# Refining a nanobody against ribosomal protein bS6

The target is bS6, a protein of the small ribosomal subunit, from a Dehalococcoidia bacterium. The binding site lies mainly on its β-strands and extends onto neighbouring loops and helices.

Target sequence: MRDYELVFIVRPDLEDEAVQGLIDRVAGLIREYGGEVKKVEPWGRRKFAYFINRYREGYYVLMQFVLNARRVADLERWLLLNEDVVRHLIVRLDEVALKAKGAPAEPAVASEAPEPEAAEVGAASTTEE

Starting nanobody: QVQLVESGGGLVQPGGSLRLSCAASGIILSKNFVGWYRQAPGKQRELVARSLWGGVILYADSVKGRFTISRDNDKSTVYLQMNSLKPEDTAVYYCNINYRRGGDTVYYASWGQGTQVTVSS

Computed backbone of the complex, before any changes:
């Protein structure tokens, strides 16, 4: 069992009830897979600084959960196949790598290509809330 | 080898300001998601600020309007500007970068060792 954080973007044209239904379904999947949902934070709609899949905004949701690492791929696949999920990010929080005073595990990041982020110096690159 | 080193913490009076820095090495900062978390004694680690797709930054409600995350890709450094500090902001602050290795399904969090911020009169 590992600690994870999921952030996902729901397409903006869903009604609030449908968004909540999707949130509940994802939390339910985590539990069905034998995990435990620790936190669910619906952050609401945010305007993008650039288009994502032809959308100018999306509904952001953050979840923190515990799940067996073997089942995370099942959650990932479900999110990839869901047409209402514009983007998702599952992060292994890896508390073991940060307990020691020394170095954490040494990952290679060459050729990894995450989604673009705004590069800024001294100023917030926030969209409206 | 991803390494993150936080600095800029310290003791400050309520209403004061601090600027935290996080020097990153072994990673291309512009290609990865960055964030700040904090942990007060006896509490769980909580999100403070996190950069995401679309240029969107999520701030915890408790810091919104007072804290600002930024980065300087040329210096490979992430910042947290903290204004109007309150005693409840007292915590160890951790820099975070999310990265993904080729072939992996999920991202990994890399964390620094943390920097102490103490707000008291």
């Amino acid at each position: 069992m590992r600690d994870y954080e999921l952030v996902f973007i729901v397409r903006p044209d869903l009604e609030d009830e449908a968004v909540q239904g999707l949130i509940d379904r994802v939390a339910g999947l985590i539990r069905e897979y034998g995990g435990e949902v620790k936190k669910v934070e619906p952050w609401g709609r945010r305007k993008f600084a650039y288009f994502i899949n032809r959308y100018r905004e999306g509904y952001y949701v953050l979840m923190q959960f515990v799940l067996n690492a073997r089942r995370v791929a099942d959650l990932e696949r479900w999110l990839l196949l869901n047409e209402d999920v514009v983007r998702h990010l599952i992060v292994r929080l890896d508390e073991v790598a940060l307990k020691a005073k020394g170095a954490p595990a040494e990952p290679a990041v060459a050729s990894e290509a995450p989604e673009p982020e705004a590069a800024e110096v001294g100023a917030a690159s926030t969209t409206e809330e | 080898q991803v390494q993150l080193v936080e600095s800029g913490g310290g003791l400050v009076q309520p209403g004061g300001s601090l600027r935290l820095s996080c020097a990153a090495s072994g990673i291309i900062l512009s290609k990865n998601f960055v964030g700040w978390y904090r942990q007060a004694p006896g509490k769980q680690r909580e999100l403070v600020a996190r950069s995401l797709w679309g240029g969107v930054i999520l701030y915890a409600d408790s810091v919104k309007g007072r804290f600002t995350i930024s980065r300087d890709n040329d210096k490979s450094t992430v910042y947290l500007q903290m204004n109007s500090l309150k005693p409840e902001d007292t915590a160890v602050y951790y820099c975070n970068i999310n990265y993904r290795r080729g072939g992996d399904t999920v991202y990994y969090a890399s964390w620094g060792q943390g920097t102490q911020v103490t707000v008291s009169s």

All structures and outcomes here come from computational predictions, not measurements. Each chain is numbered sequentially, without an antibody scheme, and residues belong to the nanobody unless marked as the target's. Each step modifies the working design, the best one so far.

## Step 1

If Asn98Ala + Thr105Ser is tested, it should come out about level with the starting design, which is retained. In CDR3, alanine still rests against target Val91, and serine replaces packing against target Glu76 with a hydrogen bond. The binder shifts, and Arg50 in CDR2 loses its salt bridge to target Glu5, so gains and losses may offset each other.

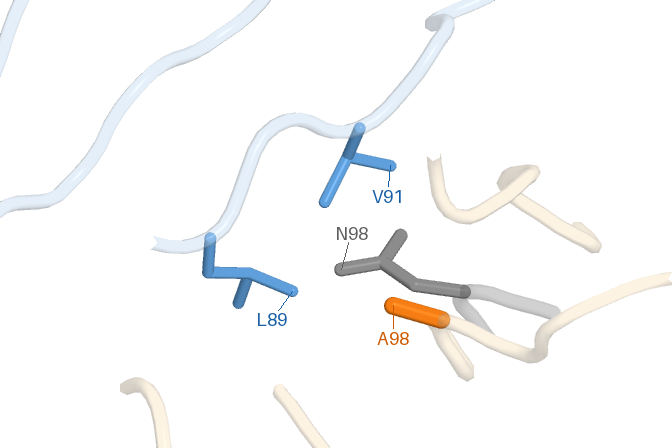
Asn98Ala beside target Leu89 and Val91, with the old side chain gray, the new one orange and target residues blue. Throughout, dashed lines are the polar contacts of just the one model drawn; a bond that most other predictions lack is treated as absent in the text.

## Step 2

Predicted binding, given Phe33Met + Arg50Pro + Arg101Leu, drops sharply. Phe33 in CDR1 had rested on target Leu89, and Arg50 had paired with target Glu5. The variant cannot be placed reliably, so its contacts are unknown.

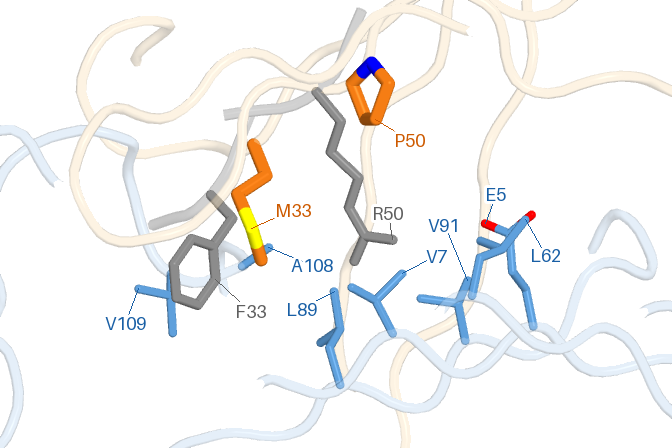
Phe33Met + Arg50Pro with target Glu5, Val7 and Leu89.

## Step 3

The Phe33Tyr + Arg50Ser + Arg101Ile variant is predicted to bind much less strongly than the working design. Tyrosine keeps the contact with target Leu89, but serine cannot supply the salt bridge, and position 101 loses its faint contacts. The missing charge is a plausible contributor.

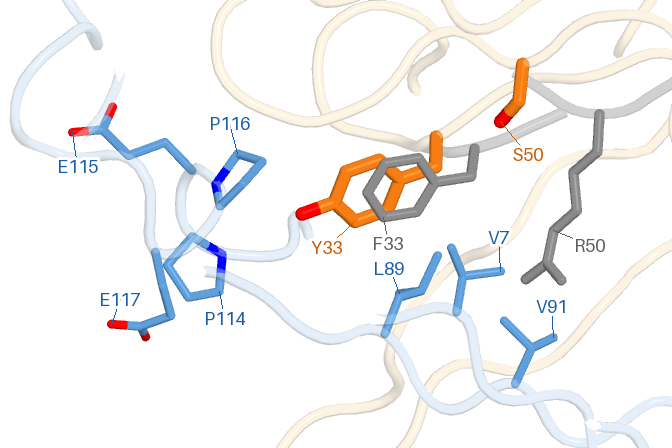
Phe33Tyr + Arg50Ser with target Val7, Leu89 and Val91.

## Step 4

The expected effect of Gly26Val + Leu58Tyr + Val106Ala is reduced engagement. In CDR2, Tyr58 stays on target Trp43 and hydrogen-bonds to target Glu41, but leaves target Arg46. In CDR3, alanine only grazes target Ile90, where valine had packed. The lost packing may outweigh the new bond.

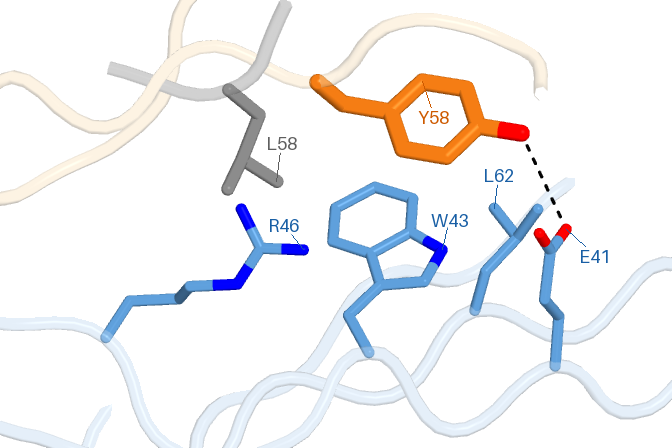
Leu58Tyr with target Glu41, Trp43 and Arg46.

## Step 5

With Arg50Ser + Tyr59Phe, modelled binding suffers. Serine again gives up the pairing with target Glu5. Since Tyr59 had merely brushed target Trp43, the arginine is the likelier loss.

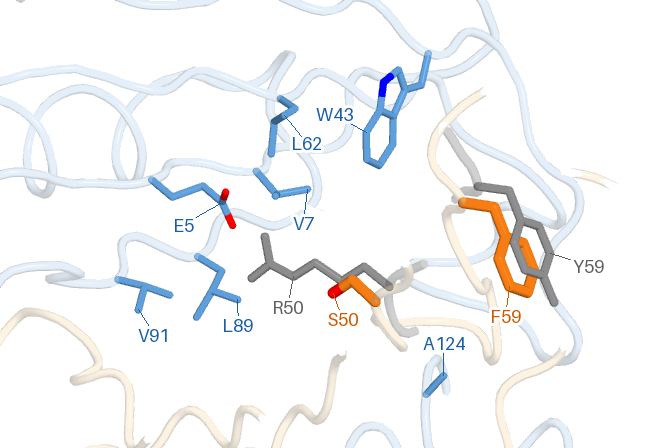
Arg50Ser + Tyr59Phe with target Glu5 and Trp43.

## Step 6

If Arg50Asp + Leu52Met is tested, it is expected to fall far behind the working design. Aspartate puts a negative charge beside target Glu5, probably turning attraction into repulsion. Met52 keeps leucine's contact with target Val7 but not with target Tyr60.

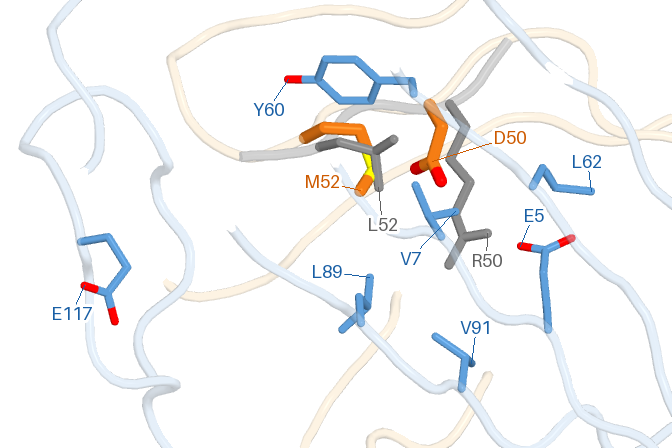
Arg50Asp + Leu52Met with target Glu5, Val7 and Tyr60.

## Step 7

Computed binding, given Trp53Phe + Val56Tyr, rises, and this variant becomes the working design. The smaller ring at 53 releases target Val7 and Ile9, remains against target Arg87, His88 and Leu89, and reaches target Pro116. Tyr56 trades contact with target Phe48 for a hydrogen bond to target Arg46, while Leu52 now meets target Trp43. Neither CDR2 substitution can be credited alone.

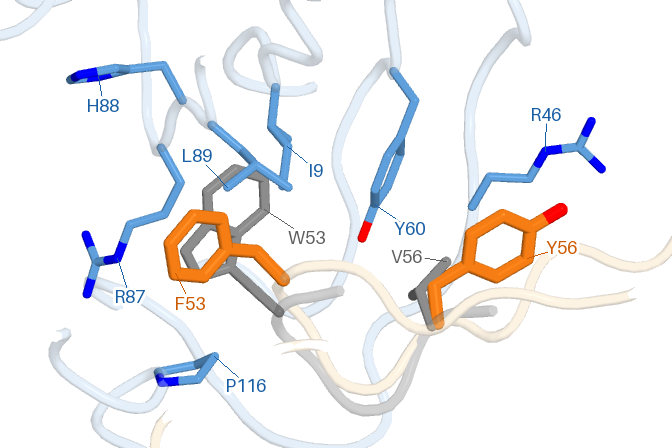
Trp53Phe + Val56Tyr with target Arg46, Tyr60, Arg87, His88 and Leu89.

## Step 8

The Tyr56Val + Tyr108Leu + Ser110Thr variant is predicted to bind much more strongly, and becomes the working design. The restored valine gives up the hydrogen bond but regains target Phe48, suggesting that a compact nonpolar group suits this spot. In CDR3, Leu108 lies against target Arg92 as tyrosine did, and position 110 still has no lasting contact. As the binder shifts, Thr105 hydrogen-bonds to target Glu76 and Ala109 regains target Leu93. The gain may have several sources.

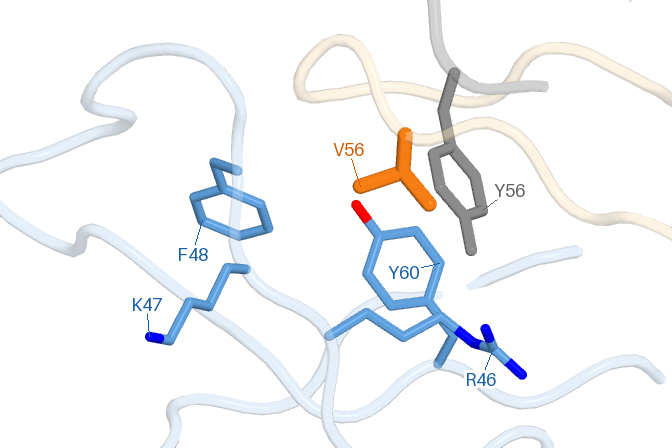
Tyr56Val with target Arg46, Phe48 and Tyr60.

## Step 9

The expected effect of Asn98Ala + Thr105Ser is now greatly reduced engagement. Both positions keep their partners, target Val91 and Glu76, but the Arg50 salt bridge breaks and Leu52 leaves target Trp43. The same pair was neutral in step 1 despite breaking that bridge, so its cost appears to depend on the surrounding sequence.

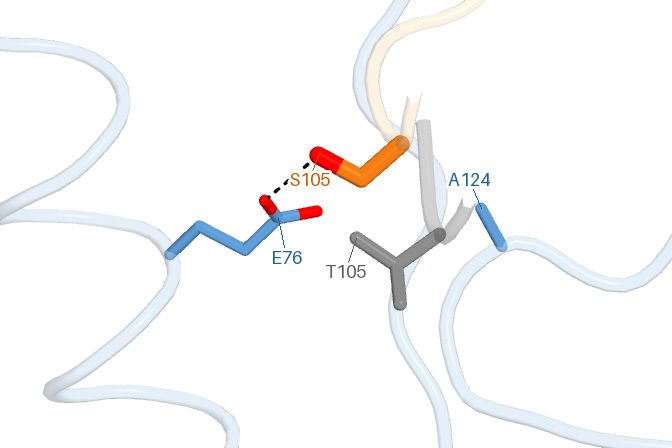
Thr105Ser with target Glu76.

## Step 10

With Gly54Leu + Tyr107Phe, modelled binding suffers badly. Leu54 adds packing against target Ile9, Phe48, Tyr50 and Ile52, but loses glycine's backbone hydrogen bond to target Tyr50. Phe107 preserves tyrosine's contacts. CDR2 may need the backbone freedom of glycine more than extra packing.

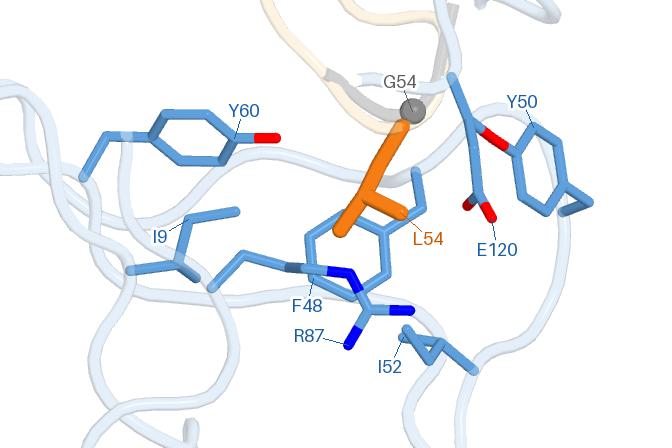
Gly54Leu with target Ile9, Phe48, Tyr50 and Ile52, the old binder overlaid on the new pose.

## Step 11

If Ile28Asp + Phe53Trp + Thr105Ser is tested, it is expected to trail the working design by a wide margin. Tryptophan gains target Ile9 and a hydrogen bond to the backbone of target His88, but leaves target Leu89. Ser105 still bonds to target Glu76, and position 28 stays out of contact. The contacts single out no cause.

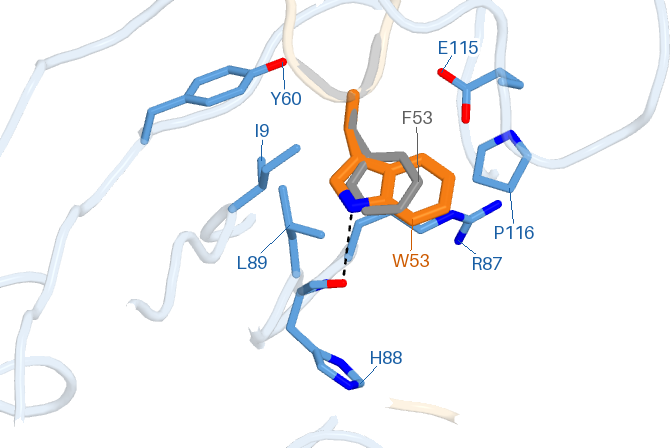
Phe53Trp with target Ile9, His88 and Leu89, the old binder overlaid on the new pose.

## Step 12

Predicted binding, given Val56Ser + Thr105Arg, drops steeply. Serine exchanges valine's packing against target Arg46, Phe48 and Tyr60 for a hydrogen bond to that tyrosine, which loses its bond to the Phe53 backbone. Arg105 forms a salt bridge with target Glu76, but the new polar contacts apparently cannot replace the old fit.

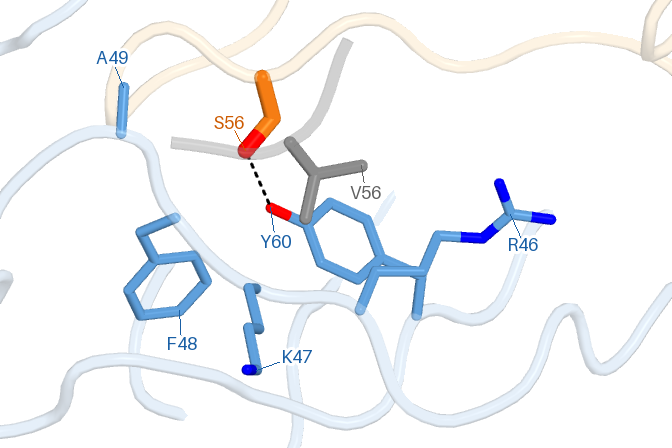
Val56Ser with target Arg46, Phe48 and Tyr60.

## Step 13

The Gly26Ala + Arg101Leu variant is predicted to bind less strongly than the working design. Neither old residue had a lasting contact, and the new ones only skim the target's C-terminal stretch. The contacts do not explain the decline.

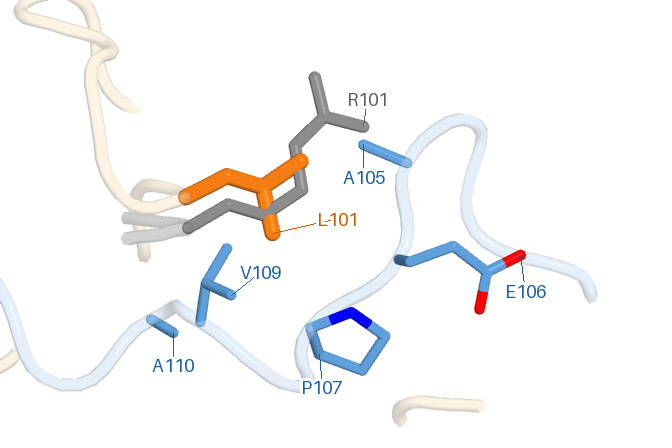
Arg101Leu with target Glu106 and Val109, the old binder overlaid on the new pose.

## Step 14

The expected effect of Val56Tyr + Arg100Phe + Tyr107Arg is much weaker engagement. Arg107 loses tyrosine's packing against target Val91 and its backbone bond to target Ile90, suggesting that a charged chain suits this nonpolar strand poorly. Tyr56 again gives up target Phe48, while Phe100 hardly reaches the target.

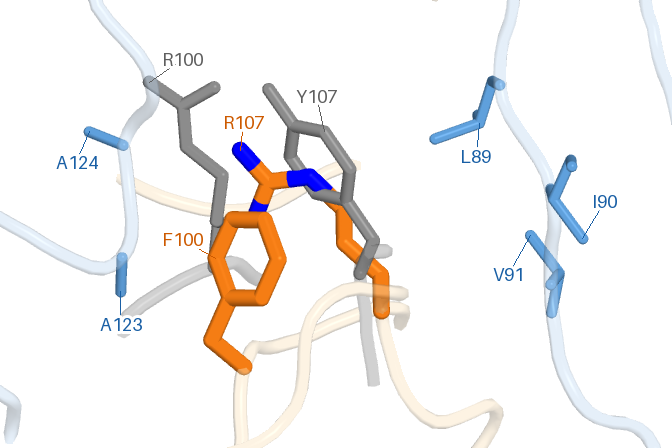
Arg100Phe + Tyr107Arg with target Leu89, Ile90 and Val91.

## Step 15

With Ile57Thr + Thr105Arg + Ala109Gly, modelled binding suffers. Glycine loses alanine's backbone bond to target Arg92 and its contact with target Leu93, perhaps because it loosens the CDR3 strand. Arg105 rests on target Glu76 without threonine's hydrogen bond, and position 57 remains unengaged.

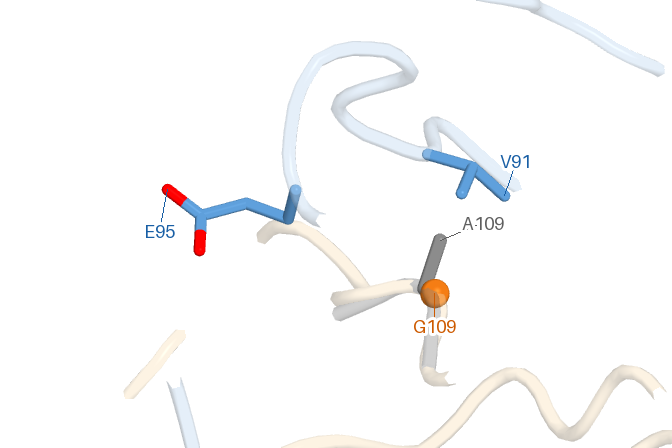
Ala109Gly with target Val91 and Glu95, the old binder overlaid on the new pose.

## Step 16

If Gly55Pro + Val106Ile is tested, it is expected to come out far behind the working design. Proline settles against target Ala49 and Tyr50, which glycine only brushed, and Ile106 keeps target Ile90 while adding target Val72. However, Gly54 loses its bond to target Tyr50, as in step 10, suggesting that proline distorts the loop.

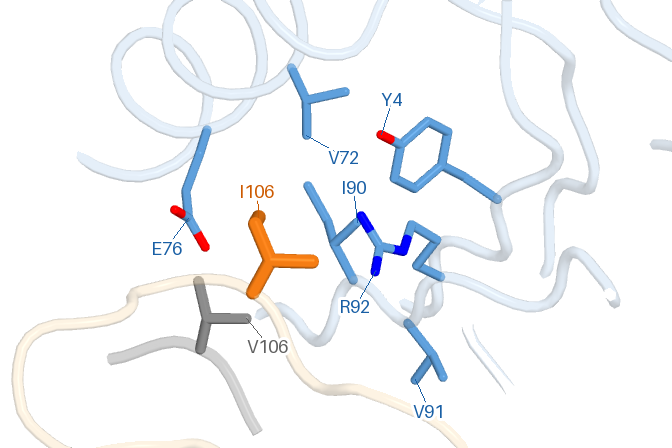
Val106Ile with target Val72 and Ile90.

## Step 17

Computed binding, given Thr105Ser + Leu108Tyr, stays about level, and the working design is kept. The hydrogen bond to target Glu76 and the packing against target Arg92 both survive. This suggests that Leu108 alone does not explain step 8, nor Ser105 steps 9 and 11.

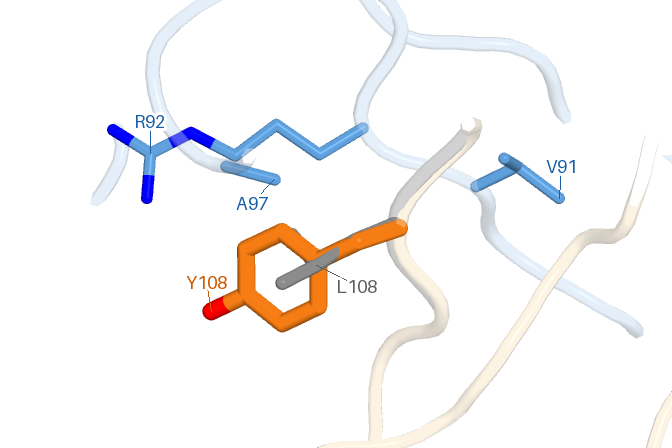
Leu108Tyr with target Arg92, the old binder overlaid on the new pose.

## The resulting design

The best design comes from step 8. It carries Trp53Phe + Tyr108Leu + Ser110Thr and is predicted to bind far better than the start, with a confidently modelled interface.

Final sequence: QVQLVESGGGLVQPGGSLRLSCAASGIILSKNFVGWYRQAPGKQRELVARSLFGGVILYADSVKGRFTISRDNDKSTVYLQMNSLKPEDTAVYYCNINYRRGGDTVYLATWGQGTQVTVSS

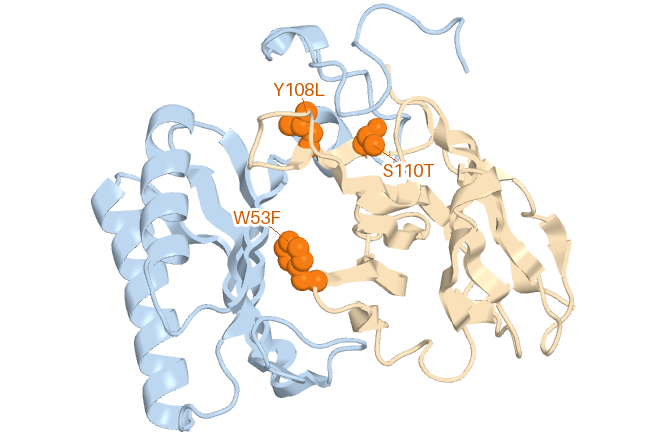
The final complex, with the target pale blue, the binder pale orange and side chains that differ from the start as orange spheres.

## What this target wants

Because substitutions came in groups, preferences at single positions are inferences. In CDR2, the predictions favor a positive Arg50 opposite target Glu5, a nonpolar Leu52 against target Val7, Trp43 and Tyr60, and a compact Val56 beside target Phe48. They favor Phe53 over the bulkier tryptophan, sharing target Leu89 with Phe33 of CDR1.

In CDR3, they favor backbone pairing with target Ile90 and Arg92, supported by nonpolar Val106, aromatic Tyr107 and small Ala109, with Asn98 retained against target Val91. A small hydroxyl side chain at 105 suits target Glu76, and 108 appears to accept leucine or tyrosine.

The predictions argue against removing or reversing the charge at 50, replacing Gly54 or Gly55 with bulky or rigid residues, and placing serine at 56, arginine at 105 or 107, or glycine at 109. They favor keeping the backbone hydrogen bonds over adding side-chain contacts at their expense.